The starting design is an antibody Fv that sits across a loop, a strand and neighboring helices of an archaeal UspA domain-containing protein. Every structure and binding outcome here is predicted, and none is measured.

Target: MQTFVLATNSETVSQTLCSYLEGVLDPEDSVYAVNSQPGGDRTPPDAVADGKAALEVVSDRLGDQVSVETYQIIRGNSPAEDIFDIAEEVDADELVIGVRKRSQTDRLIFGSVAQDIMRQSDYPMRVVPRD

Starting design: VH: DVQLQESGPSLVKPSQTLSLTCSVTGDSVSSGSWSWIRKFPGNRLEYMGYVSYSGRAAYNPSLKSRISITRDTSKNQYYLDLNSVTTEDTATYYCANFDFDYWGQGTLVTVSA VL: DIVLTQSPATLSVTPGNSVSLSCRASQSVFKILHWYQQKSHESPRLLIKYASTLESGIPSRFRGRGRGTRFRLSINSVETEDFGMYFCQQDANYPPTFGGGTKLEIK

A model of the two together, with the target as the first chain:
């Protein structure tokens, strides 16, 4: 039994992560899909709608195979802190994040949240590239 | 200090639109995000939604087709419109900032024929 | 939606004694749970954020603890100004939801 914590902020990232995980998951595994926005007055409504849609993709695609829980945090601490707090609580085995691939050079593009997670993580991570 | 004050009618008839105003002083409406929360008889609190610093809004899904939250930066105010009300919408309505650390005093709105 | 269940519904206490209020979540909210006080005819007042962080200006006799699905608010040596309603509220999963409240009243 393995427990995975997924960080996602878009349907596209979620589709990519699910395509990868479908080939990896066993029926006894658990997935915690997390969309986290920091608290404060600057959270845009588009991020809330996008986050909801991203989490629904994970539930729809993986929910028949494994246990899936989704968390949409709109007034969190920081995304990295929220991910680590969740990982600790659920005894996560691995974190799963997506990155973009620059189509011209195949270089990976890491956002600031992904960089913070990678820099600070004590967990094994799966970094799934997307075009 | 940031202060929030609700205003609007205390009585609304069923099927009408409930419209409330929140006046903000001590801060600019355009620099923050602002929420509406209501408390029903029996003390149940319900988050309704917010309008962001960009003027876009997000709502509790339970209200999605009936609610609109907007703002007027020139008047330093933001607004709640709740359509097609029933007696079950009778509540004390609060304005609050996004993080719920500043609240207005609340205004009781009764929905009755 | 995440349901928060507070108990007891009413708690009677003599000033000077200590109390503990309970909040239980229908699923894990991790540490993303906050506590509010609401006195009669007043708006809610934030006391504790993120389960255990005391808000500025709140007396140190208030203390929060817990994570996951079980949380408690403690008040050491209750003062007369502490009587009123207490609500928990979660931000771990949209939309934010509130508990039904605990009324703290004089014995």
């Amino acid at each position: 039994m393995q427990t995975f914590v997924l960080a996602t902020n878009s349907e596209t990232v979620s589709q990519t992560l699910c395509s990868y995980l479908e080939g990896v998951l066993d029926p006894e595994d658990s997935v915690y899909a997390v969309n986290s926005q920091p608290g404060g007055d600057r959270t845009p409504p588009d991020a809330v709608a996008d986050g909801k849609a991203a989490l629904e993709v994970v539930s729809d695609r993986l929910g028949d195979q494994v246990s899936v829980e989704t968390y949409q945090i709109i007034r969190g601490n920081s995304p990295a802190e929220d991910i680590f707090d969740i990982a600790e609580e659920v005894d996560a085995d691995e974190l799963v994040i997506g990155v973009r691939k620059r189509s011209q050079t195949d270089r990976l593009i890491f956002g600031s949240v992904a960089q913070d997670i990678m820099r600070q993580s004590d967990y094994p991570m799966r970094v799934v590239p997307r075009d | 200090d940031v202060q929030l004050q609700e205003s609007g009618p205390s009585l609304v008839k069923p099927s009408q639109t409930l419209s409330l105003t929140c006046s903000v002083t001590g801060d600019s409406v355009s620099s923050g995000s602002w929420s509406w929360i209501r408390k029903f008889p029996g003390n149940r609190l319900e988050y309704m939604g917010y309008v962001s610093y960009s003027g876009r809004a997000a709502y509790n899904p339970s209200l999605k087709s009936r609610i609109s939250i907007t703002r007027d930066t020139s008047k330093n105010q933001y607004y709640l419109d709740l359509n097609s009300v029933t007696t079950e919408d009778t509540a004390t309505y609060y304005c609050a900032n996004f993080d719920f650390d500043y609240w207005g005093q609340g205004t009781l709105v009764t929905v009755s024929a | 939606d995440i349901v928060l269940t507070q108990s007891p519904a009413t708690l009677s206490v003599t000033p000077g004694n200590s109390v503990s209020l309970s909040c239980r979540a229908s699923q894990s909210v991790f540490k993303i749970l906050h506590w509010y006080q609401q006195k009669s005819h007043e708006s809610p007042r934030l006391l504790i954020k993120y389960a255990s962080t005391l808000e500025s200006g709140i007396p140190s006799r208030f203390r929060g603890r817990g994570r996951g699905t079980r949380f408690r608010l403690s008040i050491n040596s209750v003062e007369t100004e502490d009587f009123g309603m207490y609500f928990c509220q979660q931000d771990a999963n949209y939309p934010p939801t509130f508990g039904g409240g605990t009324k703290l009243e004089i014995k």

Binder residues carry H: or L: for the heavy or light chain, target residues have no prefix, and numbering is sequential along each chain. The heavy chain covers Gly40 to Asp46, the light chain lies along Tyr71 to Ile74 and reaches Ile86 and Glu89, and both meet Arg75. Each design is built from and compared with the best so far, called the reference.

The first design makes L:Ser28Arg in CDR-L1, where the serine's backbone hydrogen-bonds to Tyr71. Computed binding goes up, and this becomes the reference. The arginine forms a salt bridge with Glu89 and rests against Val90, so its reach and charge probably help.

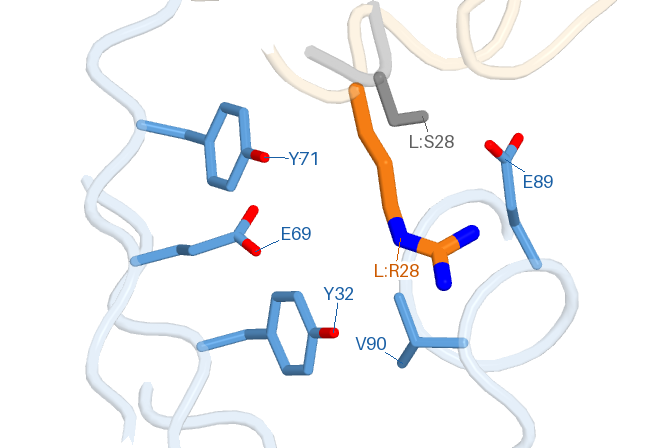
L:Ser28Arg near Tyr71, Glu89 and Val90, with the old side chain gray, the new one orange and target residues blue. Only one of the repeated predictions is pictured each time, with dashes for its possible hydrogen bonds; a bond that most other predictions lack is treated as absent in the text.

Next comes L:Phe30Asn + L:Asp91Thr + L:Pro96Leu. The phenylalanine lies against Tyr71, Ile86 and Glu89, the aspartate pairs with Arg75, and the proline grazes that arginine. The calculation strongly disfavors this design and cannot place it reliably. Losing both a ring and a salt bridge is a plausible cause.

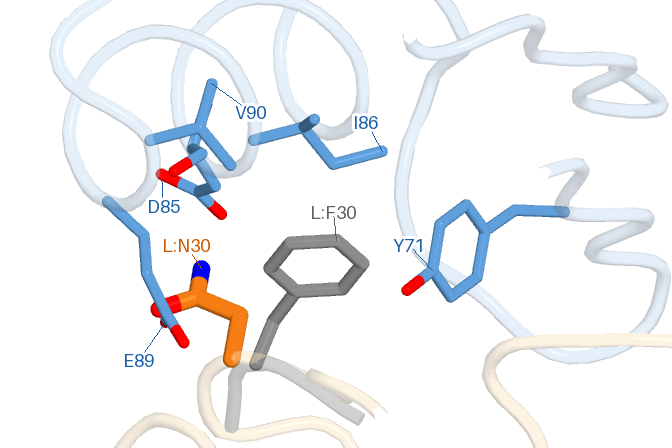
L:Phe30Asn, overlaid on the reference pose, near Tyr71, Ile86 and Glu89.

H:Phe98Met + L:Arg28Ser + L:Phe30Leu replaces a CDR-H3 ring touching Gly40, Asp41, Ile74 and Arg75, the arginine paired with Glu89, and the ring beside Tyr71. By the model, binding is much less likely. Methionine packs only against Asp41, though its backbone still bonds to Arg75, and leucine meets Asp85 and Ile86 but misses Tyr71. Reduced packing and the lost Glu89 pairing may share the blame.

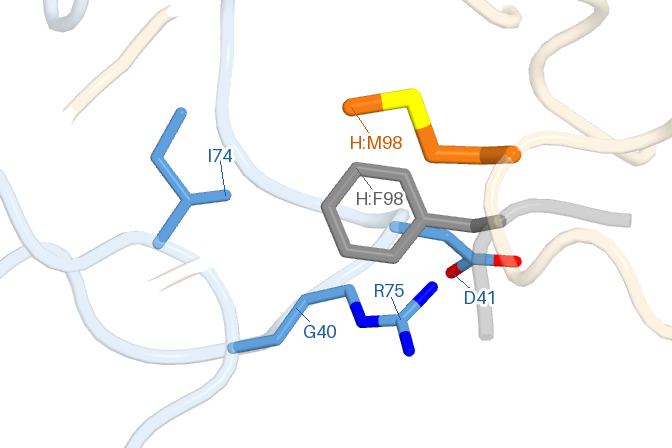
H:Phe98Met with Gly40, Asp41, Ile74 and Arg75.

In CDR-H2, H:Tyr53Phe + H:Ser54Asp alters a tyrosine lying against Arg42 and a serine with no lasting contact. The predicted effect is positive, and both changes join the reference. Phenylalanine keeps the Arg42 contact and aspartate only brushes Pro45, so the contacts leave the gain unexplained.

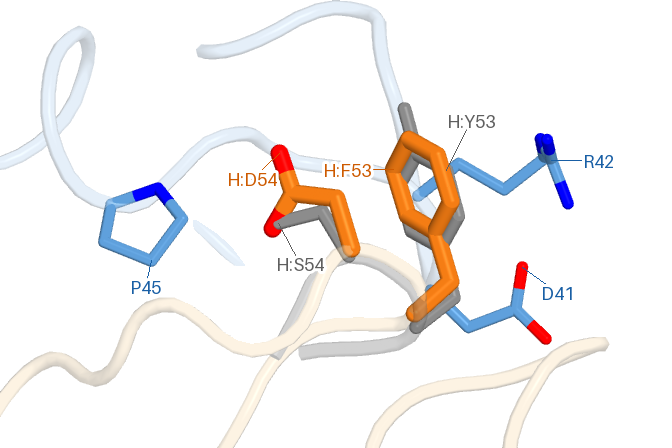
H:Tyr53Phe + H:Ser54Asp beside Asp41, Arg42 and Pro45.

H:Arg56Phe + H:Ala57Val + L:Tyr50Asn changes an arginine that covers Pro45 and pairs with Asp46, an alanine near Pro45, and a tyrosine that bonds to the Arg75 and Gly76 backbone and touches Asn77. Computed binding goes down sharply. Both heavy-chain residues stay by Pro45, but the salt bridge is gone, and asparagine scarcely reaches Asn77. The lost polar contacts and loop packing may explain the drop.

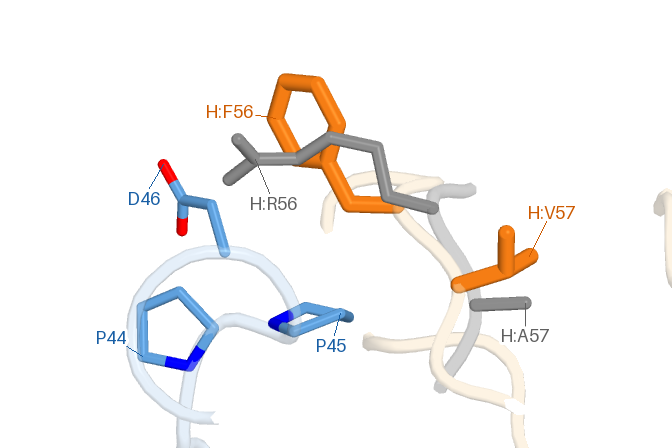
H:Arg56Phe + H:Ala57Val near Pro44, Pro45 and Asp46.

H:Asp99Tyr replaces a CDR-H3 residue whose backbone bonds to Arg75. The predicted effect is neutral, so the reference stands. Tyrosine lies against Gly40 and Asp41 and bonds to the Asp41 backbone, which shows that added contacts need not improve a design.

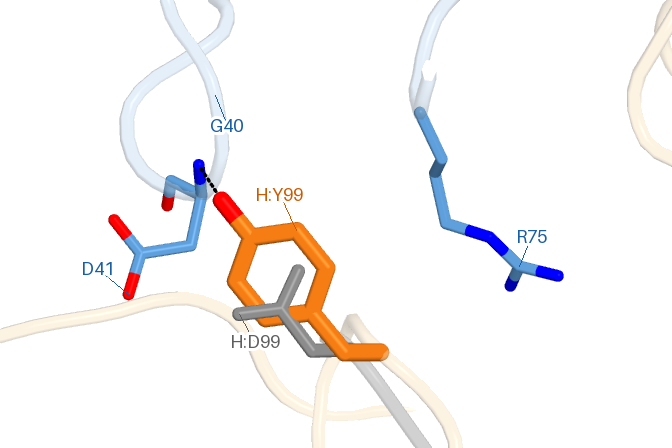
H:Asp99Tyr with Gly40, Asp41 and Arg75.

The same change returns in H:Asp99Tyr + L:Arg28Ser + L:Gln89Arg. Here L:Arg28 contacts Tyr71, Glu89 and Val90, while L:Gln89 grazes Arg75. The calculation favors the combination, which becomes the reference. The tyrosine engages Asp41 and Arg75, the serine keeps only the backbone bond to Tyr71, and the new arginine has no stable target partner. Elsewhere, L:Phe30 gains Val90, L:Tyr50 packs against Arg75 and L:Ala92 meets Tyr71, while H:Phe98 releases Gly40 and Arg75. The interface may settle better as a whole, but no single change can take the credit.

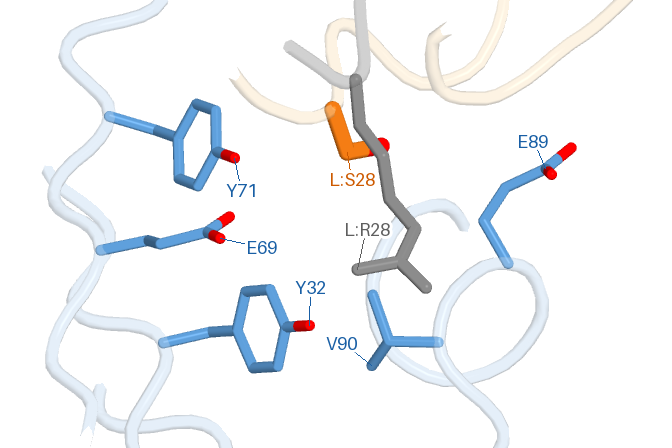
L:Arg28Ser near Tyr71, Glu89 and Val90.

L:Phe30Trp enlarges the ring seated among Tyr71, Ile86, Glu89 and Val90. This is expected to hurt. Tryptophan gains Ile73 but loses Val90, while L:Ile32 leaves Ile73, and L:Gln27 and L:Ala92 leave Tyr71. The larger ring probably crowds its neighbors.

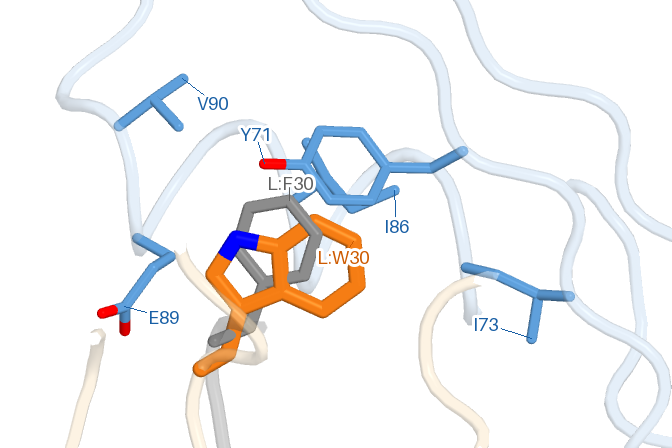
L:Phe30Trp among Tyr71, Ile73, Ile86, Glu89 and Val90.

H:Arg56Gly + L:Ile32Leu removes the side chain on Pro45 and Asp46 and reshapes one touching Ile73 and Arg75. Computed binding holds about level, and neither change is kept. Leucine preserves both contacts, while glycine gives up the Asp46 salt bridge. That bridge appears dispensable, which casts suspicion on the other changes in the H:Arg56Phe design.

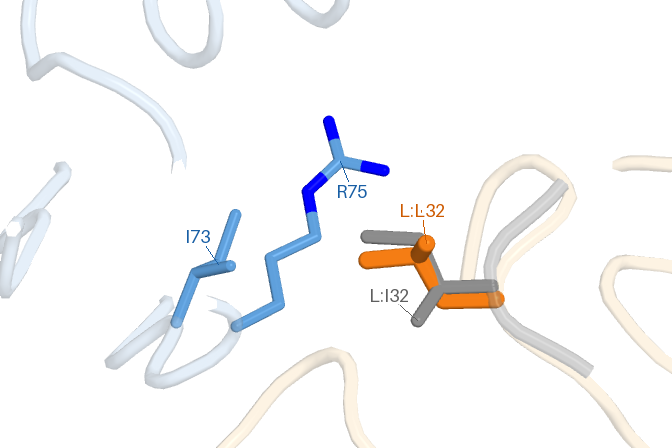
L:Ile32Leu beside Ile73 and Arg75.

H:Tyr50Glu puts an acid in place of a CDR-H2 tyrosine bonded to the Thr43 backbone. The predicted effect is strongly negative. Glutamate forms a salt bridge with Arg75, but the Thr43 bond disappears, along with light-chain contacts to Val90, Arg75 and Tyr71. Burying a charge where a ring stood may cost more than the new pair returns.

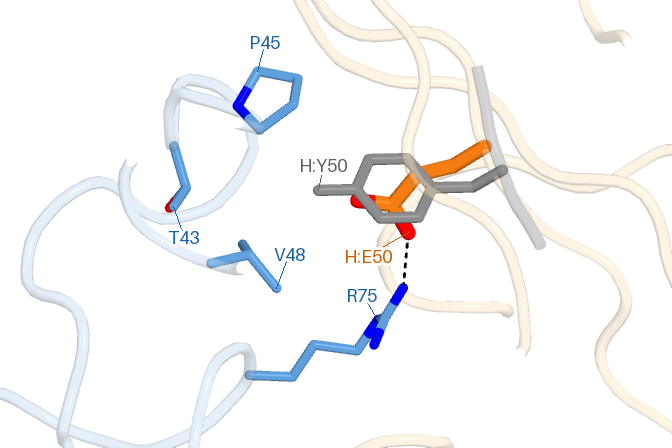
H:Tyr50Glu with Thr43, Pro45, Val48 and Arg75.

In H:Ser31Ile + H:Tyr99Lys, the outgoing serine bonds through its backbone to Arg42, and the tyrosine contacts Asp41 and Arg75. The model finds binding about as likely as before, and the reference stays. Isoleucine only skims Arg42 and lysine Asp41, suggesting that neither position contributes much, although a new backbone bond from H:Ser33 to Asp41 may compensate.

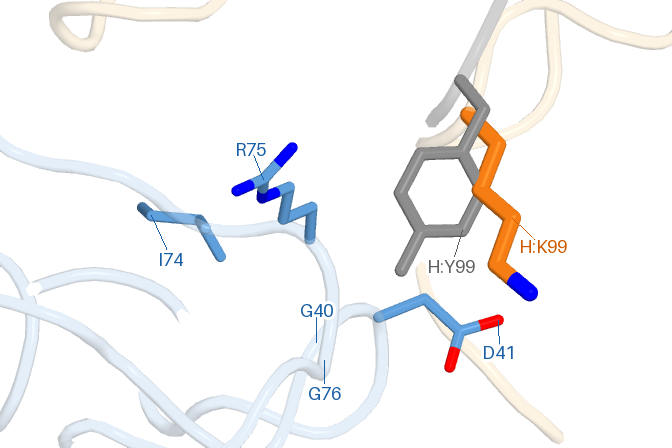
H:Tyr99Lys near Gly40, Asp41 and Arg75.

H:Phe98His + H:Tyr99Asp + L:Tyr94Phe alters three rings. The first touches Asp41 and Ile74, the second Asp41 and Arg75, and the third Val48, Gln72 and Ile74. The calculation heavily disfavors the result. L:Phe94 retains its predecessor's contacts, aspartate hardly meets Arg75, and histidine leaves Ile74 while gaining Gly40 and Arg75. Arg75 also pairs with L:Asp91 but comes close to the like-charged L:Arg89. Since aspartate at H:99 is tolerated in earlier designs, this repulsion or the polar ring at H:98 is a likelier cause.

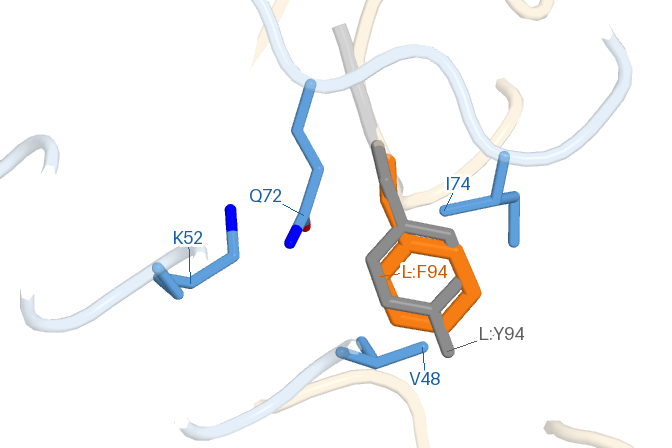
L:Tyr94Phe with Val48, Lys52, Gln72 and Ile74.

H:Tyr50Phe + H:Ala58Ser + L:Gln27Leu changes the tyrosine bonded to Thr43, an alanine grazing Pro45 and a glutamine bonded to Tyr71. Computed binding barely moves, and the design is set aside. Phenylalanine rests on Pro45, the other two make only glancing contacts, and H:Ser52 now bonds to Thr43. Together with the glutamate result, this suggests that the ring at H:50 matters more than its hydroxyl.

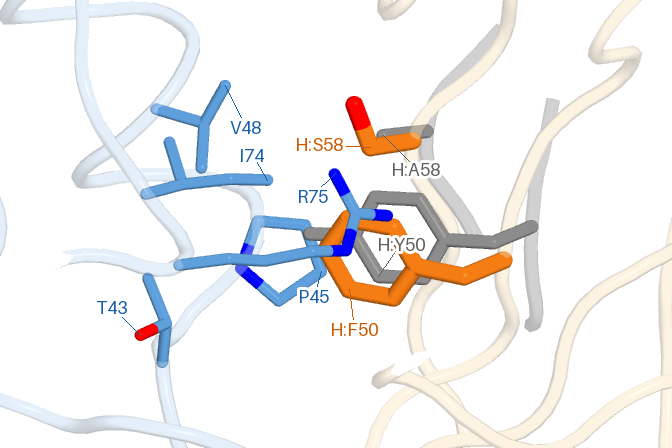
H:Tyr50Phe + H:Ala58Ser near Thr43, Pro45 and Val48.

H:Tyr99His shrinks the ring lying against Asp41 and Arg75. It is expected neither to help nor to hurt, and is not retained. Histidine touches only Asp41, consistent with a permissive position.

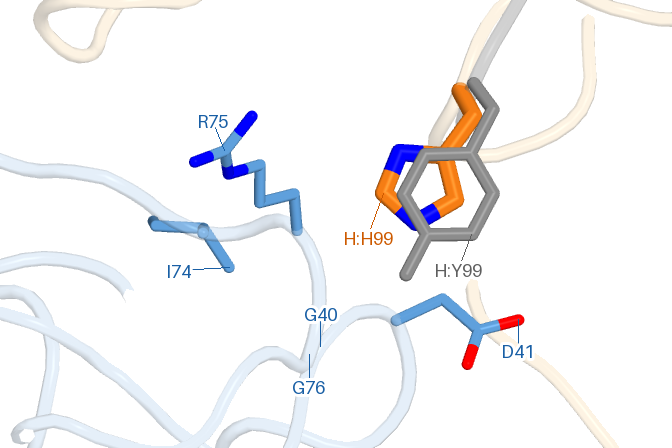
H:Tyr99His beside Gly40, Asp41 and Arg75.

H:Gly32Lys + L:Lys31Ser changes residues at the fringes of Asp41 and Glu89, respectively. The calculation is indifferent, leaving the reference in place. The new lysine leans on Asp41 and the serine has no persistent contact, so both sites seem peripheral.

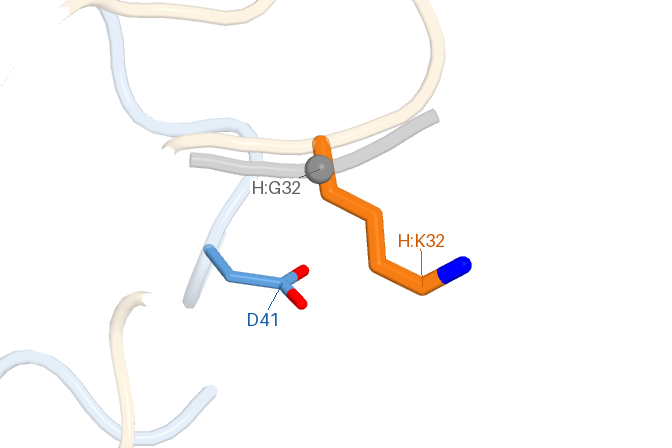
H:Gly32Lys next to Asp41.

L:Phe30Asn, now alone, removes the ring from Tyr71, Ile86, Glu89 and Val90. By the model, this design is far less likely to bind. Asparagine bonds to the Asp85 backbone but replaces none of the packing, and two neighbors lose contacts with Tyr71. A small polar amide apparently cannot cover this largely nonpolar patch.

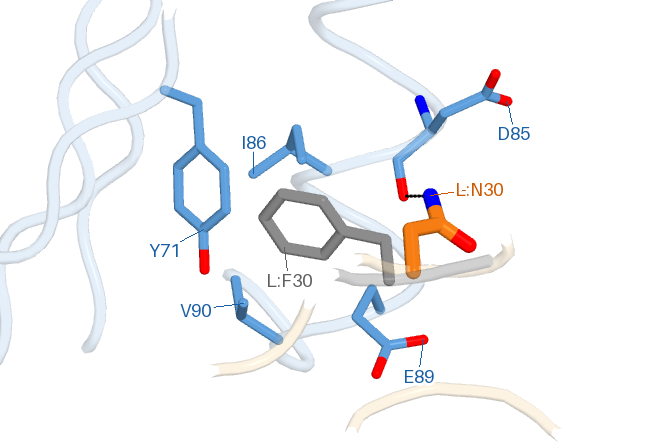
L:Phe30Asn with Tyr71, Asp85, Ile86, Glu89 and Val90.

H:Ser30Thr + H:Ser31Gly alters two CDR-H1 serines, the first brushing Arg42 and the second bonding to it through its backbone. The predicted effect is negligible, and the reference stays. Both replacements merely graze Arg42, so that bond probably adds little.

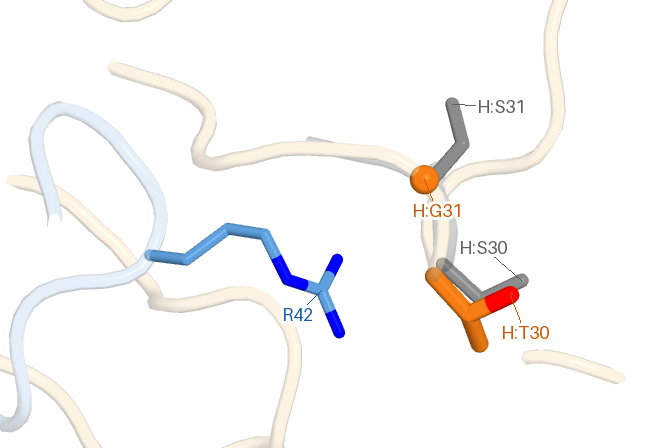
H:Ser30Thr + H:Ser31Gly beside Arg42.

The best design overall is the seventh, which differs from the start by H:Tyr53Phe + H:Ser54Asp + H:Asp99Tyr + L:Gln89Arg. The model places its interface confidently and finds it much more likely to bind than the starting design.

Final design: VH: DVQLQESGPSLVKPSQTLSLTCSVTGDSVSSGSWSWIRKFPGNRLEYMGYVSFDGRAAYNPSLKSRISITRDTSKNQYYLDLNSVTTEDTATYYCANFYFDYWGQGTLVTVSA VL: DIVLTQSPATLSVTPGNSVSLSCRASQSVFKILHWYQQKSHESPRLLIKYASTLESGIPSRFRGRGRGTRFRLSINSVETEDFGMYFCRQDANYPPTFGGGTKLEIK

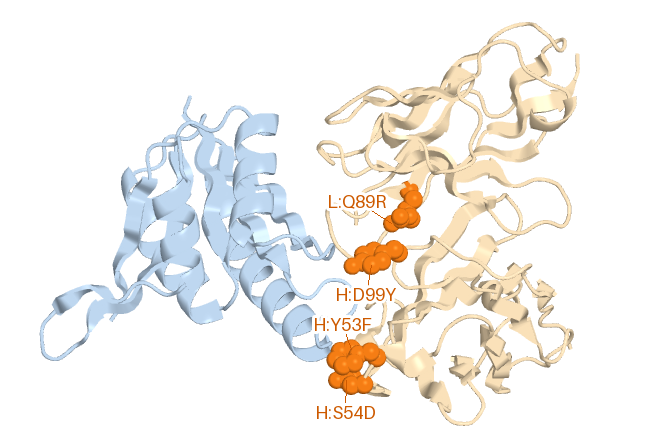
The final complex, with the target pale blue, the binder pale orange and side chains that differ from the start as orange spheres.

The predictions most clearly favor phenylalanine at L:30, against Tyr71, Ile86, Glu89 and Val90, and an uncharged aromatic ring at H:50, beside Thr43 and Pro45. They also support keeping H:Phe98 on Ile74 and L:Tyr50 at the Arg75 loop, though that evidence comes only from combined changes. L:Asn93 and L:Tyr94 hold the Gln72 backbone in the model, but their side-chain needs remain unsettled. H:Phe53 with H:Asp54 is favored as a pair, and arginine at L:28 helps in one setting without being required. H:99 accepts acidic, basic and aromatic residues, while the contacts of H:31 and the Asp46 salt bridge appear optional. What the predictions warn against is a bulkier or small polar residue at L:30 and an acid at H:50, even when the replacement makes a new contact of its own.